Student: The target is a universal stress protein from Pseudomonas aeruginosa: MIRHLLVAHDLTPEADVALARAAQLARQHDARVSLLHVYDPGLSASAVKTVSAMLQLKRKEAGLDEDSAIHLFVARREIWRGFAQ

The starting antibody Fv is: VH: DVQLQESGPSLVKPSQTLSLTCSVTGDSITSDAWSWIRKFPGNRLEYMGYVDYDGSAYYNPSLKSRISITRDTSKNQYYLDLNSVTTEDTATYYCANDDGPYWGQGTLVTVSA VL: DIVLTQSPATLSVTPGNSVSLSCRASQSVIAFLHWYQQKSHESPRLLIKYATMRESGIPSRFSGSGSGTDFTLSINSVETEDFGMYFCQQRQSTPYTFGGGTKLEIK

This is the structural model for those sequences.
């Protein structure tokens, strides 16, 4: 029994296809969908906001609503920033 | 209606510090991340770094410890300091919001004895 | 550092014809590729962000495609104001890097 579908989305056309398929399966099983994206630690907070907005658009285009979660993770490596160094 | 304007010297001697100012109008510099980019003779572009919402900065490792990007929120300005310059640092310097689309007009800085 | 190779270095075209500009990355940048136009004595102008997203105010004759390592900027029915330099930039990992550019010129 499928309850929750997790889709890794890297903003590519291939990921759009996977998201569309997951959305279709979620409707068939009354399951939730969550989007996952991992970003470079060097991205500015402004760039991260842009990526988040793009993923929200992809979610909307797949016919998913706000109940579908979007999770952004920073890549696990040392971040070089003025405050951290 | 966001506008950026570079200012500073157009000629700097080798071993000195290149210091530039970007004046931002139409938005507060605490609302975005702000970067410096330079274009060398021969059309090569180099991303130099940014200062983020909170005043923290990122620097291109190719500039190592020569670069500093800082800001003054009361003046709505941010700054580039590039230490120990050589003739290889001759370029047109641009300020920009980090994720685009706003760019300054650019300022040519020549490093020459 | 991720190297971006743009080809051709120069592209001559008669206005009204369509062209494609190539940008190839030395490793995957996923979709984190931007396209800029720069005309003589002007600042770079952001055309396309994240491989396919046309920036507000950019004419619809500009479009971007590709993912991973191979990217294309397409200009349908080139207009006289389109001549100049075109640069790609990857923003997948720091340091961000630019391609060497393609010069679009009148044939």
């Amino acid at each position: 029994m499928i309850r929750h579908l997790l889709v890794a989305h890297d903003l590519t056309p291939e990921a759009d296809v996977a998201l569309a398929r997951a959305a279709q399966l979620a409707r068939q099983h009354d399951a939730r969908v969550s989007l996952l994206h991992v970003y470079d630690p060097g991205l500015s907070a402004s760039a991260v906001k842009t990526v988040s907005a793009m993923l929200q658009l992809k979610r909307k285009e797949a016919g998913l609503d706000e109940d579908s979660a979007i999770h952004l993770f920073v890549a696990r490596r040392e971040i070089w920033r003025g405050f951290a160094q | 209606d966001v506008q950026l304007q570079e200012s500073g010297p157009s000629l700097v001697k080798p071993s000195q510090t290149l210091s530039l100012t970007c004046s931002v109008t139409g938005d507060s510099i605490t609302s975005d991340a702000w970067s410096w980019i330079r274009k060398f003779p021969g059309n090569r572009l180099e991303y130099m770094g940014y200062v983020d919402y909170d005043g923290s900065a990122y620097y291109n490792p190719s500039l190592k410890s020569r670069i500093s990007i800082t800001r003054d929120t009361s003046k709505n300005q941010y700054y580039l300091d590039l230490n120990s310059v050589t003739t290889e640092d001759t370029a047109t310097y641009y300020c920009a919001n980090d994720d685009g689309p706003y760019w300054g007009q650019g300022t040519l800085v020549t490093v020459s004895a | 550092d991720i190297v971006l190779t743009q080809s051709p270095a120069t592209l001559s075209v008669t206005p009204g014809n369509s062209v494609s500009l190539s940008c190839r990355a030395s490793q995957s940048v996923i979709a984190f590729l931007h396209w800029y136009q720069q005309k003589s004595h002007e600042s770079p102008r952001l055309l396309i962000k994240y491989a396919t997203m046309r920036e507000s105010g950019i004419p619809s004759r500009f479009s971007g495609s590709g993912s991973g390592t191979d990217f294309t900027l397409s200009i349908n029915s080139v207009e006289t104001e389109d001549f100049g330099m075109y640069f790609c930039q990857q923003r997948q990992s720091t340091p961000y890097t630019f391609g060497g550019g393609t010069k679009l010129e009148i044939k």

Where do they meet?

Tutor: VH grips the target's Gly42 to Thr50, a loop running into a helix. VL covers Asp10 to Thr12, Asp40, and the helix's Val51 and Met54. Each chain is numbered sequentially. All structures and binding effects here are computed, not measured.

Student: What comes of asparagine in place of VH Tyr50, with serine in place of VL Arg91?

Tutor: This step is predicted to diminish binding sharply. Tyr50, in CDR-H2, lies against target Ser44 and hydrogen-bonds to the backbone of Gly42 and Ser44, while Arg91, in CDR-L3, only grazes Leu43. The variant has no reliable pose, perhaps because asparagine lacks tyrosine's reach.

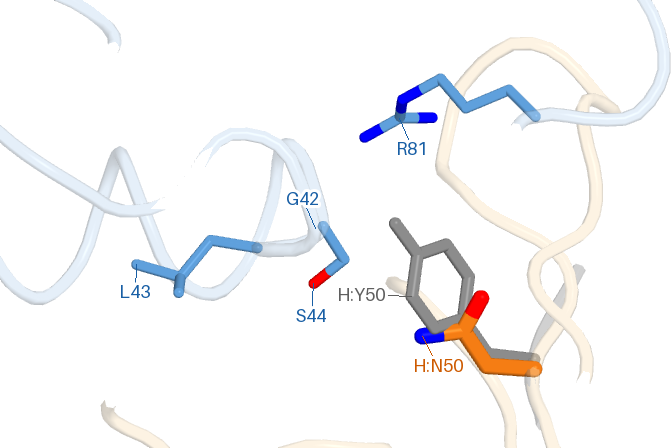
Asparagine in place of VH Tyr50, overlaid on the earlier pose near target Gly42 to Ser44, with old side chains gray, new ones orange and target residues blue. Each close-up shows one of several predicted models, with close polar atoms joined by dashes; the text goes by what most predictions agree on, which may be fewer bonds.

Student: And threonine in place of VH Asp32, with glutamine in place of VL Met53?

Tutor: That is predicted to boost binding greatly, and becomes the best design so far. Thr32, in CDR-H1, keeps the hydrogen bond to target Ser46 without a charge. Gln53, in CDR-L2, gives up methionine's contact with Met54. The pose shifts, shedding some helix contacts, but VH Ala57, Tyr58 and Tyr59 now engage target Ile79 to Arg81, partly through backbone hydrogen bonds. That new patch probably explains the gain, though neither replacement can be credited alone.

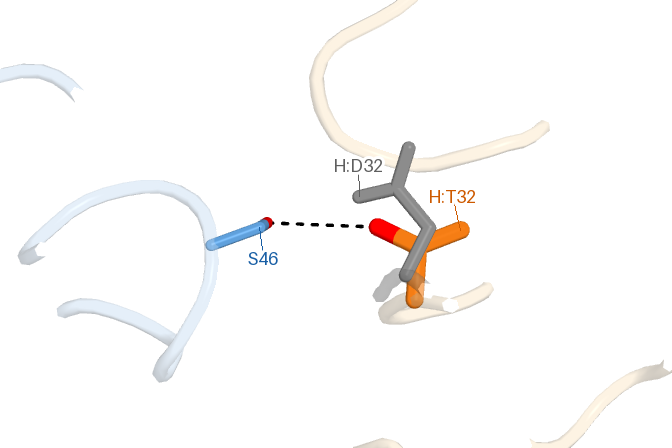
Threonine in place of VH Asp32, beside target Ser46.

Student: Next, isoleucine in place of VL Phe32 and phenylalanine in place of VL Tyr50?

Tutor: Affinity is expected to be reduced. Phe32, in CDR-L1, nestles among target Leu11, Val51 and Met54, where isoleucine makes no lasting contact. Position 50, in CDR-L2, touches Thr50 with either ring. The VH contacts with Ile79 to Arg81 also disappear.

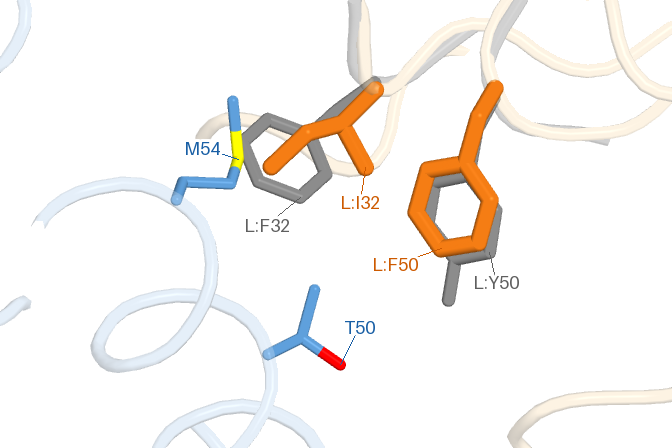
Isoleucine in place of VL Phe32 and phenylalanine in place of VL Tyr50, overlaid on the new pose near target Thr50 and Met54.

Student: What about tryptophan in place of VH Ser56 and threonine in place of VH Tyr59?

Tutor: These CDR-H2 replacements are predicted to diminish binding. Serine only skirts the target, and so does tryptophan. Tyr59 bonds backbone to backbone with target Trp80 and rests on Trp80 to Gly82, but threonine holds none of this. The pose moves, and VH Ala57 and Tyr58 let go too.

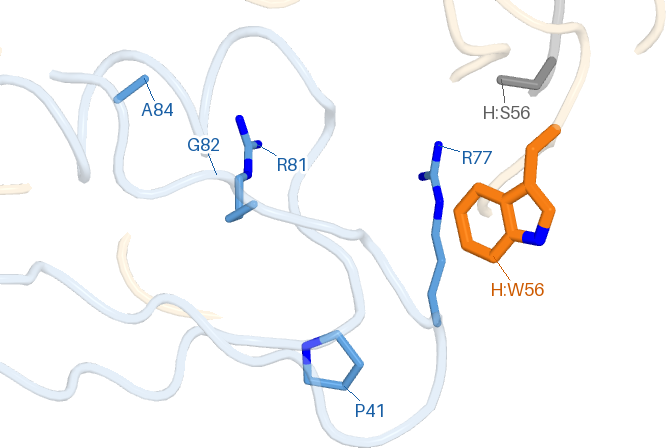
Tryptophan in place of VH Ser56, near target Arg77, Arg81, Gly82 and Ala84.

Student: How about alanine in place of VL Ile30 and glutamate in place of VL Ser93?

Tutor: The pair is expected to enhance affinity, making it the best design so far. Position 30, in CDR-L1, trades target Leu11 for Asp10, and VH Tyr50 gains a hydrogen bond to Arg81. Glu93, in CDR-L3, touches Asp40 as serine does, but brings like charges together. The contacts don't clearly explain the gain.

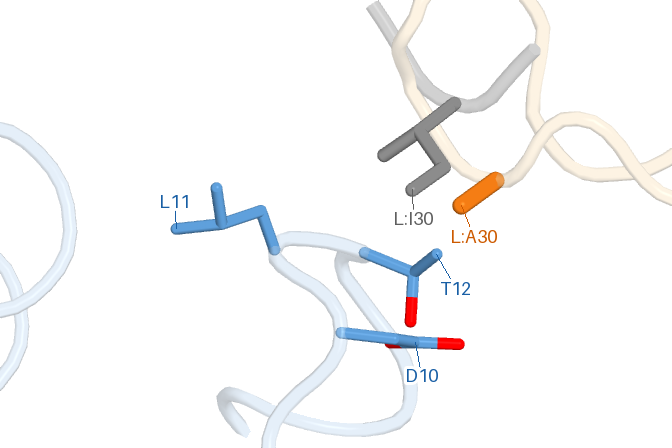
Alanine in place of VL Ile30, near target Asp10, Leu11 and Thr12.

Student: Then glutamine in place of VL Glu93, and phenylalanine in place of VL Tyr96?

Tutor: This step is predicted to boost binding and becomes the best design so far. Glutamine keeps the contact with target Asp40 without the repulsion. In the same loop, Tyr96 only brushes Gly42 to Ser44, whereas the more hydrophobic phenylalanine settles against Leu43. Either or both could help.

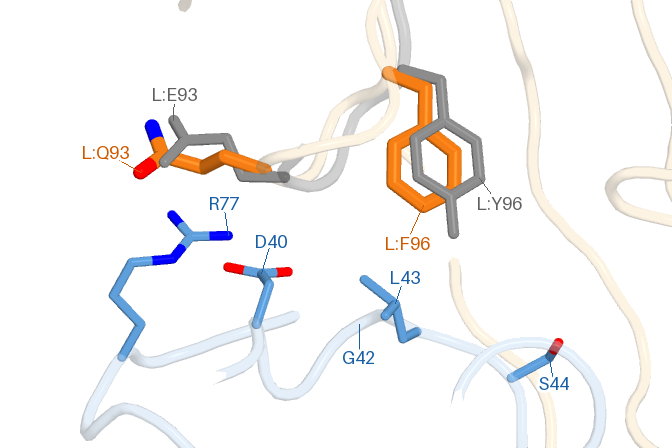
Glutamine in place of VL Glu93 and phenylalanine in place of VL Tyr96, near target Asp40 and Leu43.

Student: What does proline in place of VH Thr32 do, with isoleucine in place of VH Tyr59?

Tutor: Together they are expected to reduce affinity. Proline touches target Ser46 but has no hydroxyl to keep the hydrogen bond. Isoleucine preserves the backbone bond to Trp80 and leans on that residue, but loses tyrosine's cover of Arg81 and Gly82.

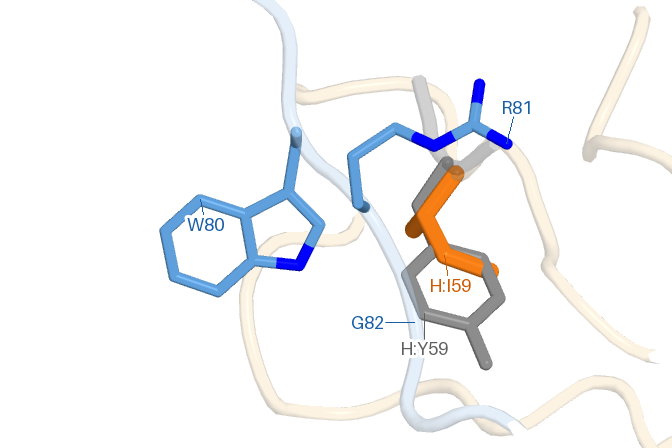
Isoleucine in place of VH Tyr59, beside target Trp80 to Gly82.

Student: And serine in place of VH Asp52, with methionine in place of VL Gln93?

Tutor: Binding is predicted to diminish steeply. Asp52, in CDR-H2, sits against target Ser44 and hydrogen-bonds to the backbone of Ala45, where the helix begins. A negative charge generally suits such a spot, and serine hardly reaches it. Methionine only skims Asp40, and VH Ala57 loses its bond to Arg81.

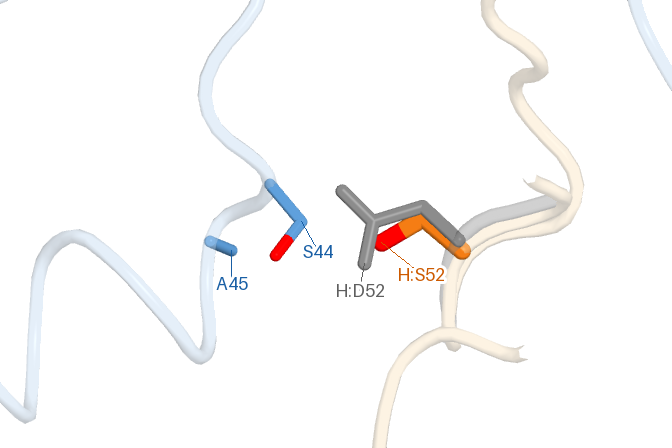
Serine in place of VH Asp52, near target Ser44 and Ala45.

Student: Suppose it is methionine in place of VH Asp52, with tryptophan in place of VH Ala57?

Tutor: That is expected to reduce affinity greatly. No dependable pose emerges, so I can only infer why. Methionine is a poor substitute for aspartate's hydrogen bonding. Ala57, also in CDR-H2, bonds through its backbone to target Arg81 and Gly82, a close approach that tryptophan may obstruct.

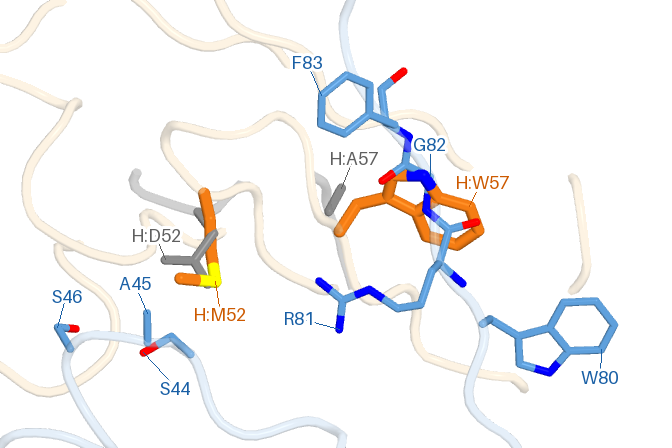
Tryptophan in place of VH Ala57 and methionine in place of VH Asp52, overlaid on the earlier pose near target Ser44, Ala45, Arg81 and Gly82.

Student: What of aspartate in place of VH Tyr53 and arginine in place of VL Thr94?

Tutor: They are predicted to diminish binding severely. Tyr53, in CDR-H2, rests on target Ala45. Thr94, in CDR-L3, hydrogen-bonds to Asp40 and Arg77 through both backbone and side chain. The variant's pose is uncertain, but a long, positive arginine might crowd that network and repel Arg77.

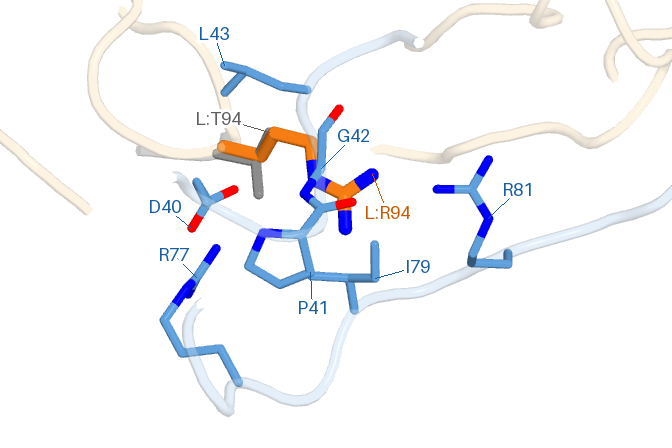
Arginine in place of VL Thr94, overlaid on the earlier pose near target Asp40, Gly42 and Arg77.

Student: How do methionine in place of VH Ala57 and tryptophan in place of VL Phe32 fare?

Tutor: Expect reduced affinity. Tryptophan stays on target Leu11 and Val51, exchanging His37 for Leu43. Met57 loses alanine's hold on Arg81 and Gly82, and VH Tyr58 and Tyr59 lose contacts alongside it, which looks the likelier cause.

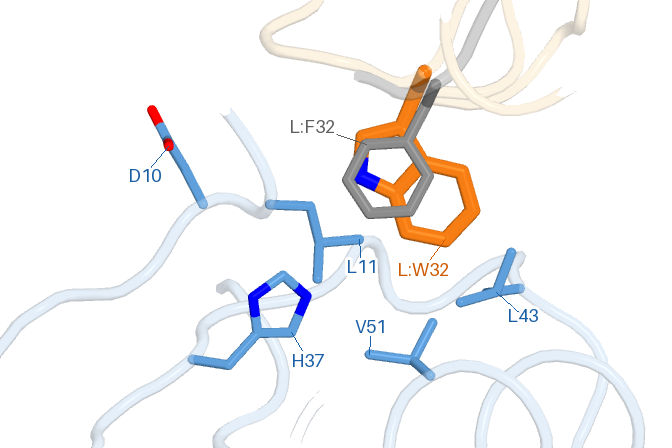
Tryptophan in place of VL Phe32, among target Leu11, His37, Leu43 and Val51.

Student: And aspartate in place of VH Ala57, with tryptophan in place of VL Gln92?

Tutor: This is predicted to diminish binding greatly. Although aspartate could in principle pair with target Arg81, it makes no stable contact, and alanine's backbone bonds vanish. Position 92, in CDR-L3, stays peripheral near Asp40. The pose changes, and VH Tyr50 loses its bonds to Leu43 and Ser44.

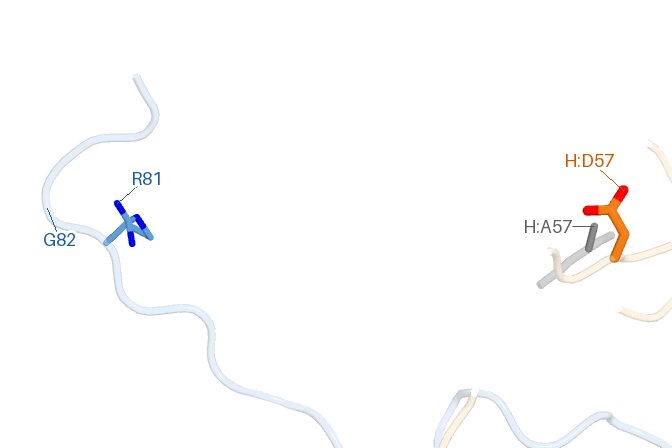
Aspartate in place of VH Ala57, near target Arg81 and Gly82.

Student: What happens with serine in place of VH Ala33 and tyrosine in place of VL Phe96?

Tutor: The step is expected to reduce affinity. Ser33, in CDR-H1, hydrogen-bonds to target Ser44 and Ser46, which alanine scarcely meets, but Tyr96 gives up the packing on Leu43. That hydrophobic contact may matter more than the added bonds, though neither replacement is tested alone.

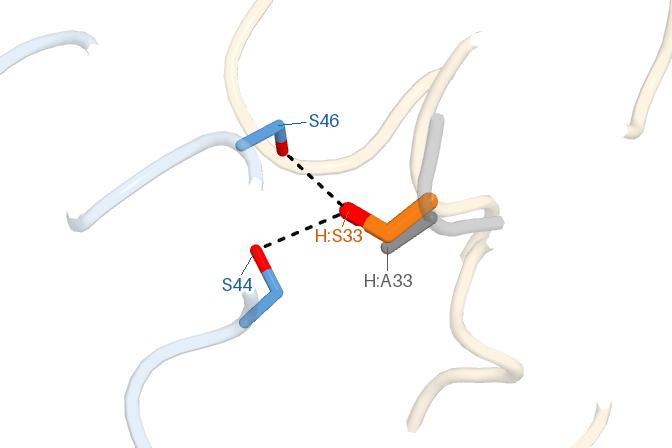
Serine in place of VH Ala33, beside target Ser44 and Ser46.

Student: Now serine in place of VH Tyr50 and arginine in place of VH Ser56?

Tutor: Predicted binding diminishes sharply, with no trustworthy pose. In the best design so far, Tyr50 bonds to the target backbone from Gly42 to Ser44, probably beyond serine's reach. Ser56 hydrogen-bonds to Arg81 and touches Phe83, so arginine there would add bulk beside a like charge.

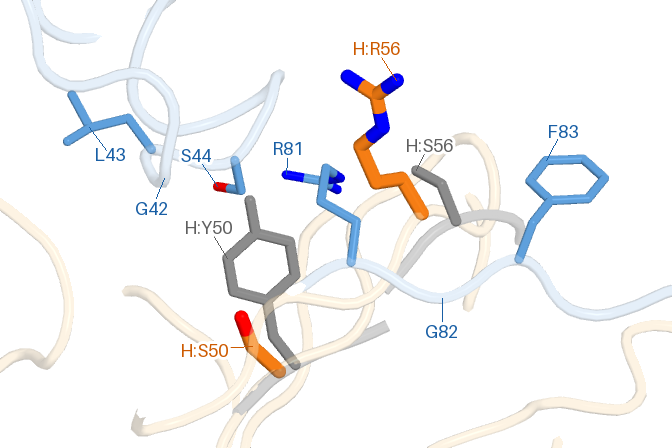
Serine in place of VH Tyr50 and arginine in place of VH Ser56, overlaid on the earlier pose near target Gly42 to Ser44 and Arg81 to Phe83.

Student: What about asparagine in place of VH Asp98 and glycine in place of VL Phe32?

Tutor: Those are expected to reduce affinity a great deal. Asn98, in CDR-H3, keeps the hydrogen bond to target Ser44. Glycine has no side chain to fill the space among Leu11, His37 and Val51, making it the stronger suspect. The binder shifts, and VH Ala57 leaves Arg81 and Gly82.

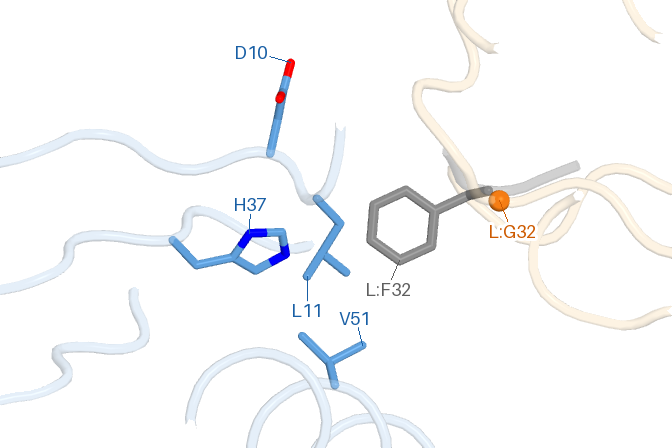
Glycine in place of VL Phe32, near target Leu11, His37 and Val51.

Student: And tyrosine in place of both VH Gly55 and VL Gln93?

Tutor: That is predicted to diminish binding. Gly55, in CDR-H2, bonds backbone to backbone with target Ala84. Tyrosine loses this, possibly because the loop needs glycine's flexibility, and VH Ala57 loses its bonds too. Tyr93 makes only glancing contact with Asp40.

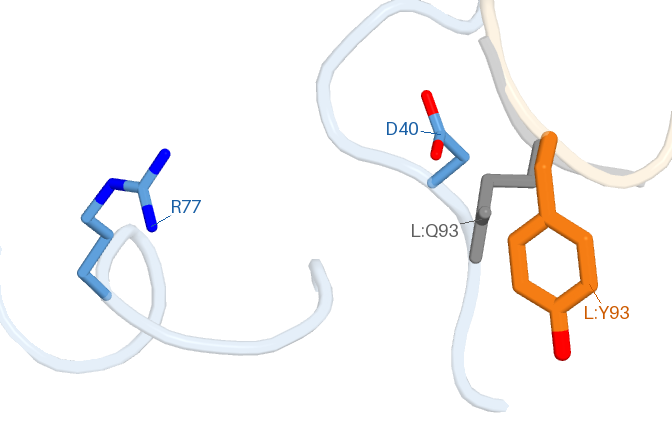
Tyrosine in place of VL Gln93, near target Asp40 and Arg77.

Student: Which design is best overall?

Tutor: The one from the sixth step, carrying VH Thr32 and VL Ala30, Gln53, Gln93 and Phe96. It is predicted to bind far better than the start, with a confidently modelled interface: VH: DVQLQESGPSLVKPSQTLSLTCSVTGDSITSTAWSWIRKFPGNRLEYMGYVDYDGSAYYNPSLKSRISITRDTSKNQYYLDLNSVTTEDTATYYCANDDGPYWGQGTLVTVSA VL: DIVLTQSPATLSVTPGNSVSLSCRASQSVAAFLHWYQQKSHESPRLLIKYATQRESGIPSRFSGSGSGTDFTLSINSVETEDFGMYFCQQRQQTPFTFGGGTKLEIK

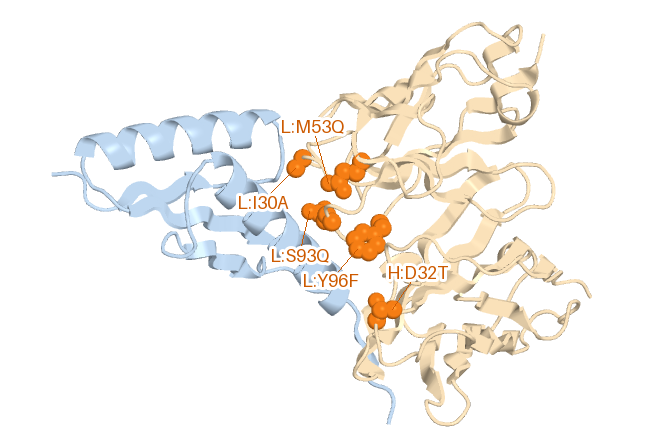
The final complex, with the target pale blue, the binder pale orange and side chains that differ from the start as orange spheres.

Student: So what does this target want from a binder?

Tutor: Replacements come in pairs, so single positions are inferences. The predictions favor a CDR-H2 lying along target Ile79 to Ala84, with small residues at VH 55 to 57 and tyrosines at 58 and 59. Target Gly42 to Ser46 suits the long, hydrogen-bonding VH Tyr50, with Asp52 at the helix start and Thr32 at Ser46.

In VL, they favor an aromatic residue at 32 against target Leu11 and Val51, phenylalanine at 96 against Leu43, neutral glutamine at 93 beside Asp40, and threonine at 94 bridging Asp40 and Arg77. They argue against enlarging VH 55 to 57, shrinking VH Tyr50 or VL Phe32, removing VH Asp52, and placing like charges beside target Asp40, Arg77 or Arg81.